Researcher: The target is a bacterial anti-sigma factor antagonist, and the site spans helices and their adjoining loops. The binder is a nanobody, numbered sequentially rather than by an antibody scheme.

Target: MDFESTSERILVLGIKELTSANAAAVKDDVRRCIRPGHRALDIDMSDVRILDSSGLGTLIALHKVMCQQNGLVRIMNPTPIVEQVLELTRLHRLLEITRQ

Starting nanobody: QVQLQESGGGLVQPGGSLRLSCAASGFTSGVLAQYWVRQAPEKGLEWVSTILQAVGTSYYKDSVKGRFTVSRDNAKNTLYLQMNSLKPEDAAQYYCATLIPNRGLHEYRGQGTQVTVSS

Computed backbone of the complex, before any changes:
């Protein structure tokens, strides 16, 4: 898992899963990289094949962190199944989904 | 086979309370989430709240935050929606739904229960 950062944006790269196996660790690692000036947390999910309840919980926790500093979480390039999970759970109403 | 049956709807005055129940039957594992949706006459389905199965985290449509609470009783395999401070705009048919990943992603939905709010 890698990070790219500007003064306003942090990009998380290289996530291959977001499940009970790693969701807590990902949450903690990403949280440590968030600075008060960040307004966007972008998470590249192009390699994530499945997103379970633990993974969804991590996304909600990071959403709360970004909301506290008037920012947002953007999910980049989700696979079709991950996008469907986000839509059916309505987490897409809290997060932004983008494709680039 | 998962089946869902909603109950607890009825007629209530503005400001009143109702608790909806959604009893699940059939053995299923790997439930990802459960959620409540509602439909008023001549309107589409509107999402109300979601609860994530494994972590128990819940979240809500803005207009119901602070008034509605979703919860589960795992021993009874039953989902609840506690609705307080009901308003006329909350009147709808309420459905519960369960999302299960099993060779794809499957959504199961009940037949719904009617909530009517009138003075």
């Amino acid at each position: 898992m890698d990070f790219e950062s500007t003064s306003e944006r942090i990009l998380v790269l290289g996530i291959k899963e977001l499940t009970s196996a790693n969701a807590a660790a990902v949450k903690d690692d990403v949280r440590r990289c968030i600075r008060p000036g960040h307004r966007a947390l972008d998470i590249d999910m192009s390699d994530v094949r499945i997103l379970d309840s633990s993974g969804l919980g991590t996304l909600i926790a990071l959403h709360k962190v970004m909301c506290q500093q008037n920012g947002l979480v953007r999910i980049m390039n989700p696979t079709p199944i991950v996008e469907q999970v986000l839509e059916l759970t309505r987490l897409h109403r809290l997060l932004e989904i983008t494709r680039q | 086979q998962v089946q869902l049956q909603e109950s607890g709807g009825g007629l209530v005055q503005p400001g009143g309370s109702l608790r909806l129940s959604c009893a699940a039957s059939g053995f299923t594992s790997g439930v990802l989430a459960q959620y409540w949706v509602r439909q008023a006459p001549e309107k589409g389905l509107e999402w109300v709240s979601t609860i994530l199965q494994a972590v128990g985290t819940s979240y809500y449509k803005d207009s119901v935050k602070g008034r509605f609470t979703v919860s589960r009783d795992n021993a009874k395999n039953t989902l609840y929606l506690q609705m307080n401070s009901l308003k006329p705009e909350d009147a709808a048919q309420y459905y519960c739904a369960t999302l299960i990943p099993n060779r794809g992603l499957h959504e199961y939905r009940g037949q719904g229960t009617q909530v009517t709010v009138s003075s």

Modeller: All structures and binding effects here come from a computer model, not from measurement.

Researcher: What does S29F in CDR1 do?

Modeller: It gives a comparable predicted binder, so the starting sequence remains the working design. Neither serine nor phenylalanine keeps a lasting contact with the target.

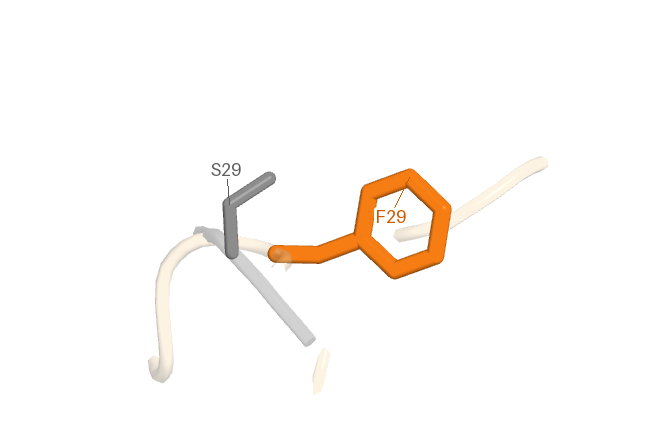
S29F, with the old side chain gray and the new one orange; target residues, otherwise blue, are too distant to appear. These views use one predicted model apiece and draw its polar contacts as dashes; only those that persist from model to model count as bonds in the text.

Researcher: And P101M in CDR3?

Modeller: This is a far better predicted binder and becomes the working design. Proline makes no stable contact, whereas methionine reaches the target's helical Ile81, plausibly because its long, flexible, nonpolar chain suits that surface. The gain comes even though binder Leu32 loses its backbone hydrogen bond to target Ser53 and its contact with Leu56.

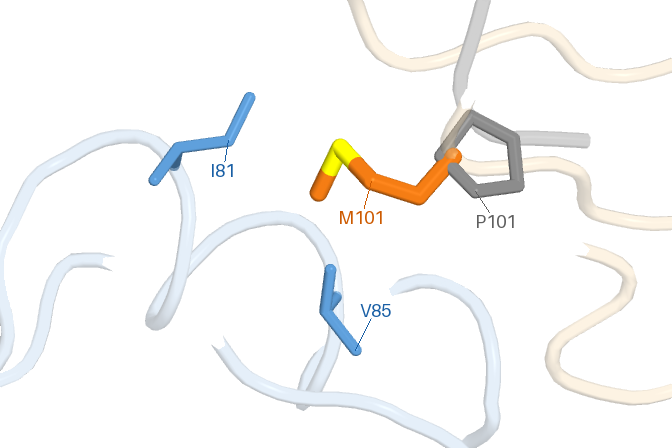
P101M beside target Ile81 and Val85.

Researcher: What about L32K in CDR1 with L52I in CDR2?

Modeller: The pair makes a far poorer predicted binder and is dropped. Binder Leu32 rests against target Asp52 and Val85, and binder Leu52 against target Leu56 and Ile60. The variant cannot be placed reliably on the target, so contacts cannot explain the loss.

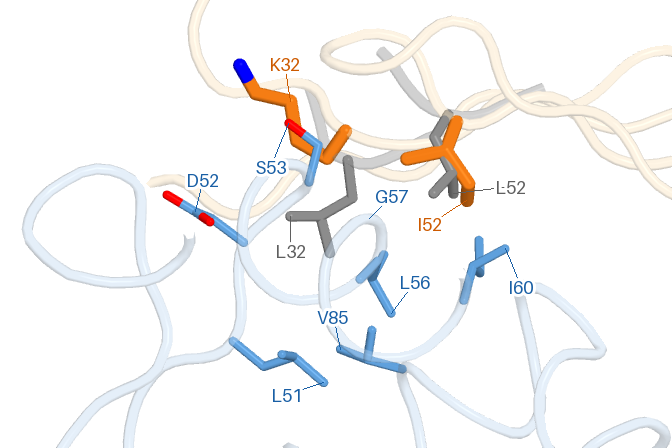
L32K and L52I near target Asp52, Leu56, Ile60 and Val85.

Researcher: How does M101T compare?

Modeller: It is a poorer predicted binder, so Met101 stays. The contact with target Ile81 disappears, probably because threonine is too short. Binder Lys61 also sits near target Arg93, bringing two positive charges together.

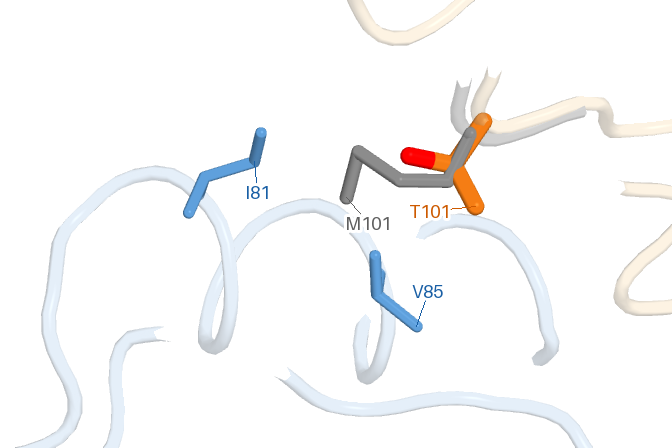
M101T beside target Ile81 and Val85.

Researcher: And L52M with L99T in CDR3?

Modeller: That design is a much poorer predicted binder. Binder Met52 keeps target Leu56 but loses Ile60. Binder Thr99 touches target Leu88, as leucine does, and adds a hydrogen bond to its backbone, while binder Tyr59 stops packing against target Thr89. Weaker nonpolar packing may be responsible, but the substitutions cannot be judged separately.

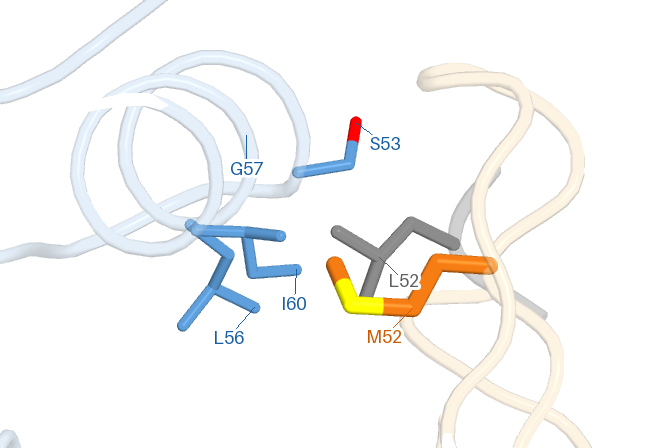
L52M near target Ser53, Leu56, Gly57 and Ile60.

Researcher: What happens with Y35R in CDR1 and L99F?

Modeller: Together they yield a far poorer predicted binder. Binder Tyr35 only grazes target Leu88; arginine lies against it and hydrogen-bonds to its backbone, and Phe99 retains leucine's contact there. However, binder Thr50 loses its hydrogen bond to target Thr89, framework Trp47 leaves target Arg93, and binder Leu52 trades target Leu56 for Thr89. Crowding may be disturbing the neighbours.

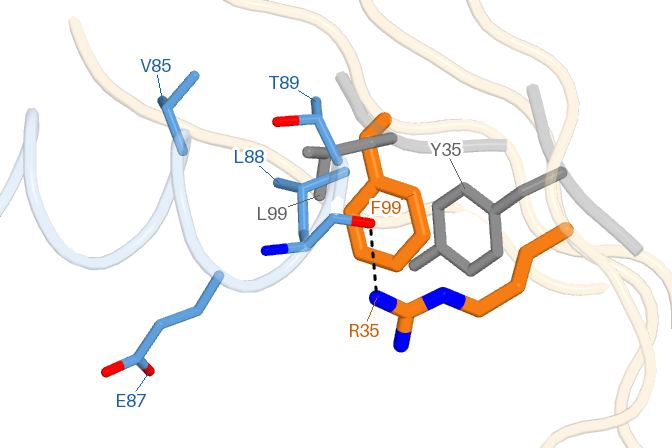
Y35R and L99F near target Val85, Glu87, Leu88 and Thr89.

Researcher: What about T57F and Y59F, both in CDR2?

Modeller: They make a far better predicted binder, and both join Met101 in the working design. Binder Thr57 touches only target Ile60, while Phe57 also reaches Lys64 and Leu94. Binder Phe59 keeps target Arg90, Leu91 and Leu94, giving up tyrosine's contacts with Ile60 and Thr89, including a hydrogen bond to the Thr89 backbone. Broader nonpolar coverage may explain the gain, though neither substitution can take sole credit.

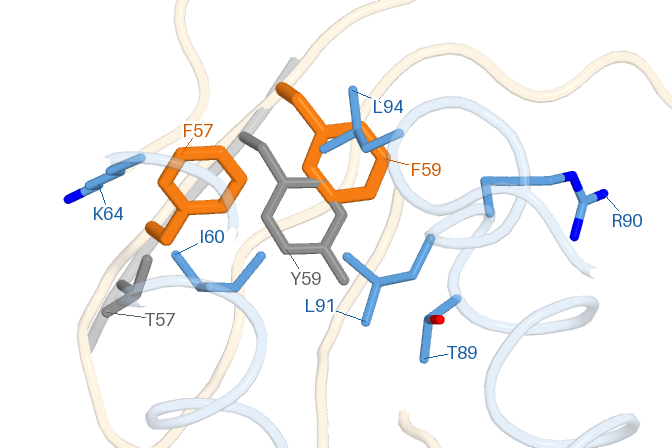
T57F and Y59F near target Ile60, Lys64, Arg90, Leu91 and Leu94.

Researcher: And F57D with M101L?

Modeller: The result is a poorer predicted binder, so neither is kept. Binder Asp57 retains target Ile60 and forms a salt bridge with Lys64, but loses Leu94. Binder Leu101 still touches target Ile81. Losing the ring is a plausible cause, although leucine may contribute.

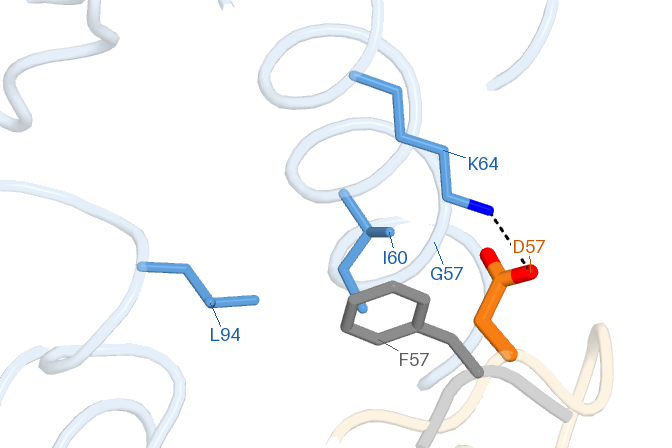
F57D near target Ile60, Lys64 and Leu94.

Researcher: What does F57E do alone?

Modeller: It produces a much poorer predicted binder. Glutamate also touches target Ile60, pairs with Lys64 and loses Leu94, with no contacts changing elsewhere. This suggests that a salt bridge cannot replace the ring's packing.

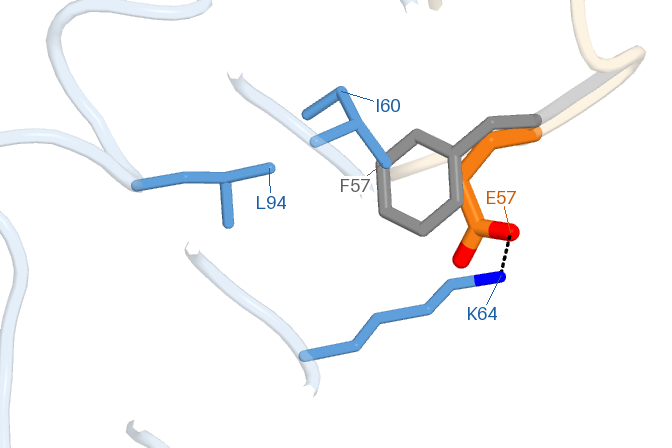
F57E near target Ile60, Lys64 and Leu94.

Researcher: How about L32H?

Modeller: That is a far poorer predicted binder. Binder Leu32 contacts target Asp52, Ser53, Leu56 and Val85 in the working design. Histidine hydrogen-bonds to the backbone of target Leu51 but loses Ser53 and Val85. A flat, polar ring seems to fit less well than leucine.

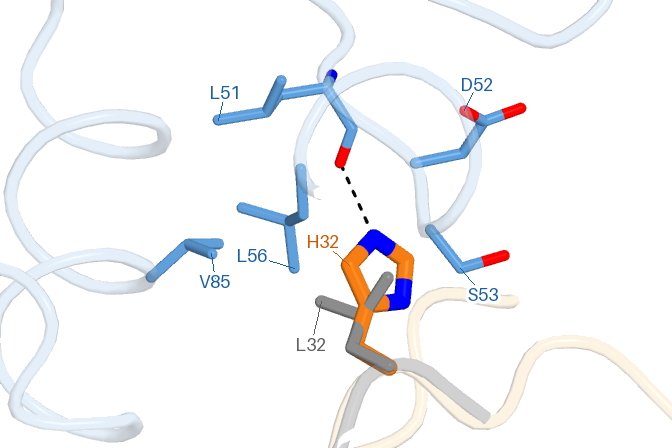
L32H near target Leu51, Asp52, Ser53, Leu56 and Val85.

Researcher: And L32D with L52F?

Modeller: A far poorer predicted binder results. Binder Asp32 merely brushes target Ser53, perhaps repelled by target Asp52. Binder Phe52 adds target Leu56 and Thr89 to leucine's Ile60 and Leu91, while binder Met101 shifts off target Ile81. Either substitution could account for the loss.

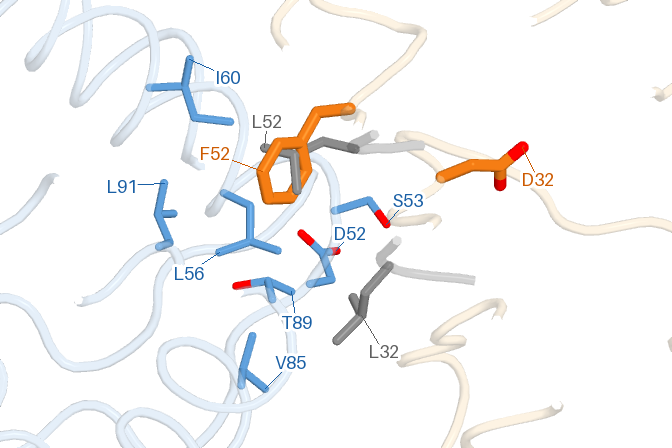
L32D and L52F near target Asp52, Ser53, Leu56, Ile60 and Leu91.

Researcher: What about T50Q in CDR2?

Modeller: Glutamine makes it a much poorer predicted binder. It preserves threonine's packing and hydrogen bond to the target's Thr89 backbone and adds Arg90. But binder Trp47 loses target Arg93, and binder Phe59 loses target Leu91, suggesting that the longer chain displaces its neighbours.

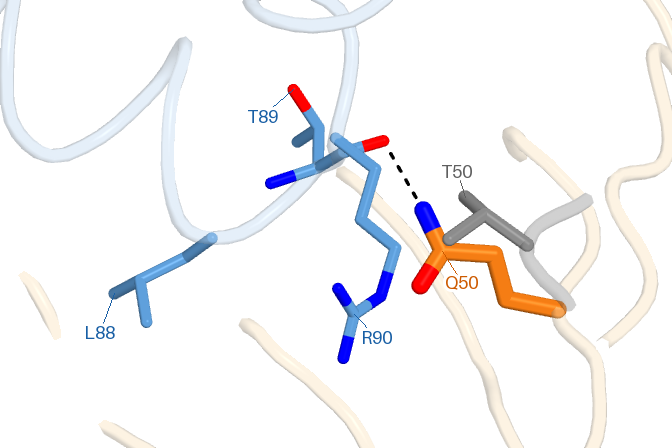
T50Q beside target Leu88, Thr89 and Arg90.

Researcher: How does L52Y fare?

Modeller: It is a far poorer predicted binder. Tyrosine keeps target Ile60 and Leu91, adds Thr89, and hydrogen-bonds to Thr89 and Leu91. The contacts do not readily explain this result, though binder Phe59 loses target Leu91, and burying a hydroxyl can be costly.

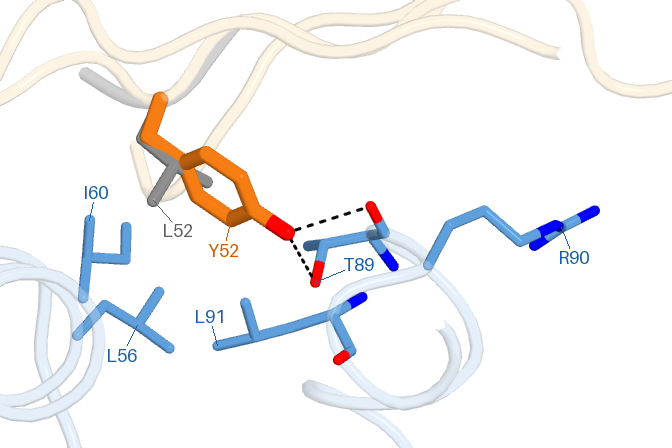
L52Y near target Ile60, Thr89 and Leu91.

Researcher: And L105F in CDR3?

Modeller: This design is a much poorer predicted binder. Binder Leu105 lies along target Ile81, Gln84 and Val85. Phenylalanine exchanges Ile81 for Leu88, and binder Met101 also loses Ile81. The ring may be too bulky to let both side chains settle against this helix.

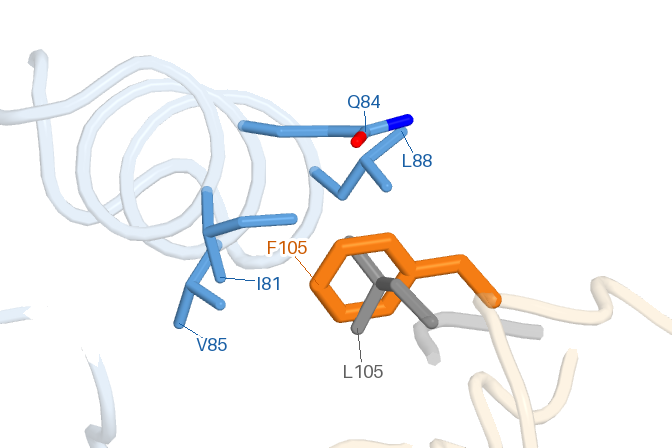
L105F beside target Ile81, Gln84, Val85 and Leu88.

Researcher: What about L52W with F59T?

Modeller: They give a far poorer predicted binder. Binder Trp52 keeps target Ile60 and Leu91 and adds Thr89, but binder Thr59 retains only target Leu94, losing Arg90 and Leu91. Added bulk at one position or lost coverage at the other could be responsible.

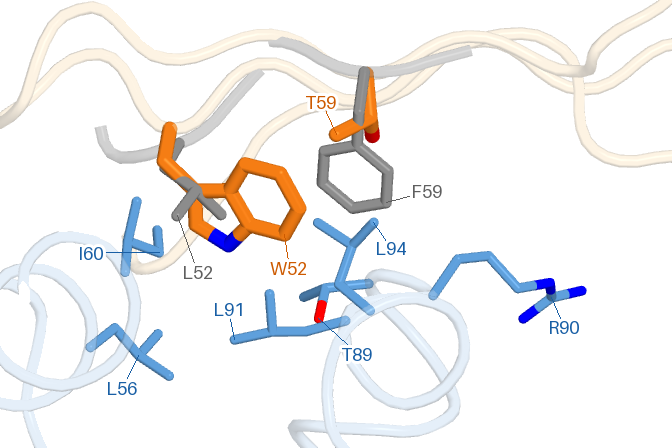
L52W and F59T near target Ile60, Thr89, Arg90, Leu91 and Leu94.

Researcher: How does L105Y compare?

Modeller: It is a poorer predicted binder than the working design. Tyrosine keeps target Ile81 and Val85 and hydrogen-bonds to the Leu51 backbone, but loses Gln84. Binder Met101 again leaves target Ile81, which may be a shared cost of rings here.

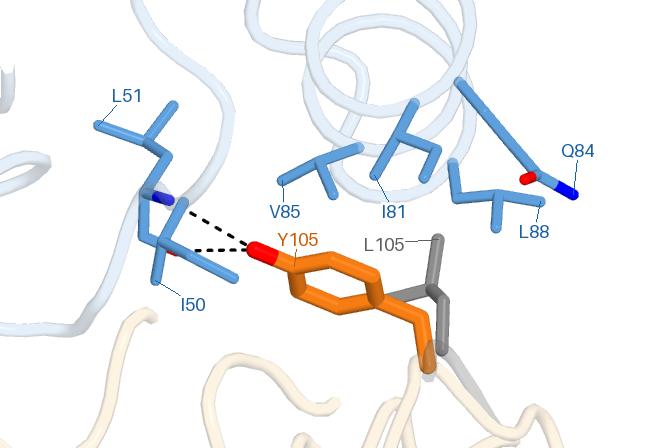
L105Y near target Leu51, Ile81, Gln84 and Val85.

Researcher: And T50H with F59I?

Modeller: That combination is a far poorer predicted binder. Binder His50 touches target Leu88, Thr89 and Arg90, but hydrogen-bonds to the backbone of Leu88 instead of Thr89. Binder Ile59 keeps target Arg90 while losing Leu91 and Leu94. Both the shifted bond and the lost packing may matter.

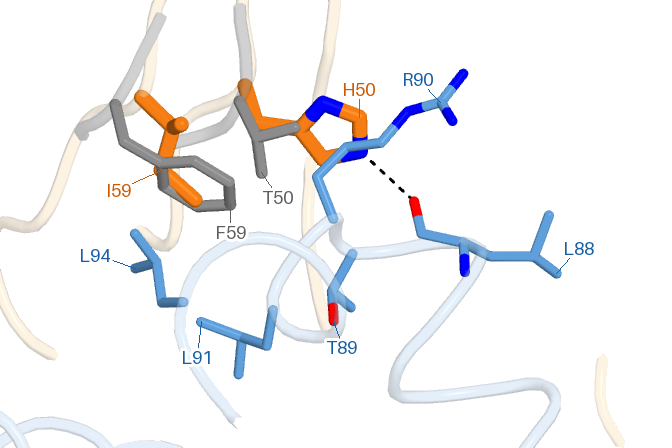
T50H and F59I near target Leu88, Thr89, Arg90, Leu91 and Leu94.

Researcher: Which design ranks highest overall?

Modeller: The one carrying P101M, T57F and Y59F. It is a far better predicted binder than the start, with a confidently modelled interface.

Its sequence: QVQLQESGGGLVQPGGSLRLSCAASGFTSGVLAQYWVRQAPEKGLEWVSTILQAVGFSFYKDSVKGRFTVSRDNAKNTLYLQMNSLKPEDAAQYYCATLIMNRGLHEYRGQGTQVTVSS

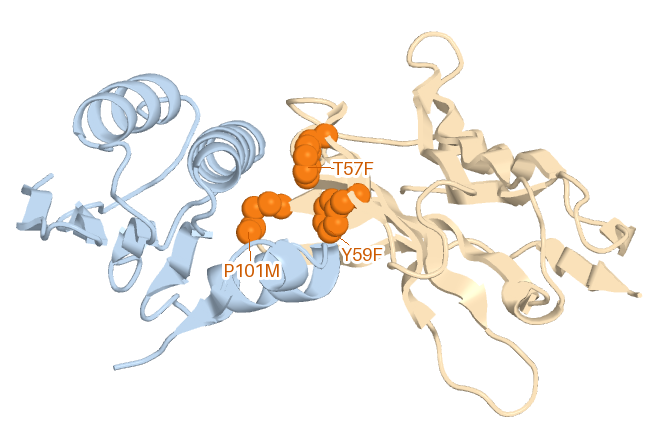
The final complex, with the target pale blue, the binder pale orange and the side chains from T57F, Y59F and P101M as orange spheres.

Researcher: So what does this target want from a binder?

Modeller: The predictions favor well-fitted nonpolar side chains. In CDR2, that means Phe57 against target Ile60, Lys64 and Leu94, together with Phe59 against target Arg90, Leu91 and Leu94. In CDR3, it means a long chain such as Met101 reaching target Ile81, with Leu105 along the same helix. They also favor keeping binder Leu32 near target Leu56 and Val85, binder Leu52 against target Ile60 and Leu91, and the small binder Thr50 hydrogen-bonded to the target's Thr89 backbone.

On the binder, they argue against acidic residues at 57, polar or charged ones at 32, larger ones at 50, and aromatic rings at 52 or 105, although some of that evidence comes from paired substitutions. An extra hydrogen bond or salt bridge is not expected to help when it costs existing packing.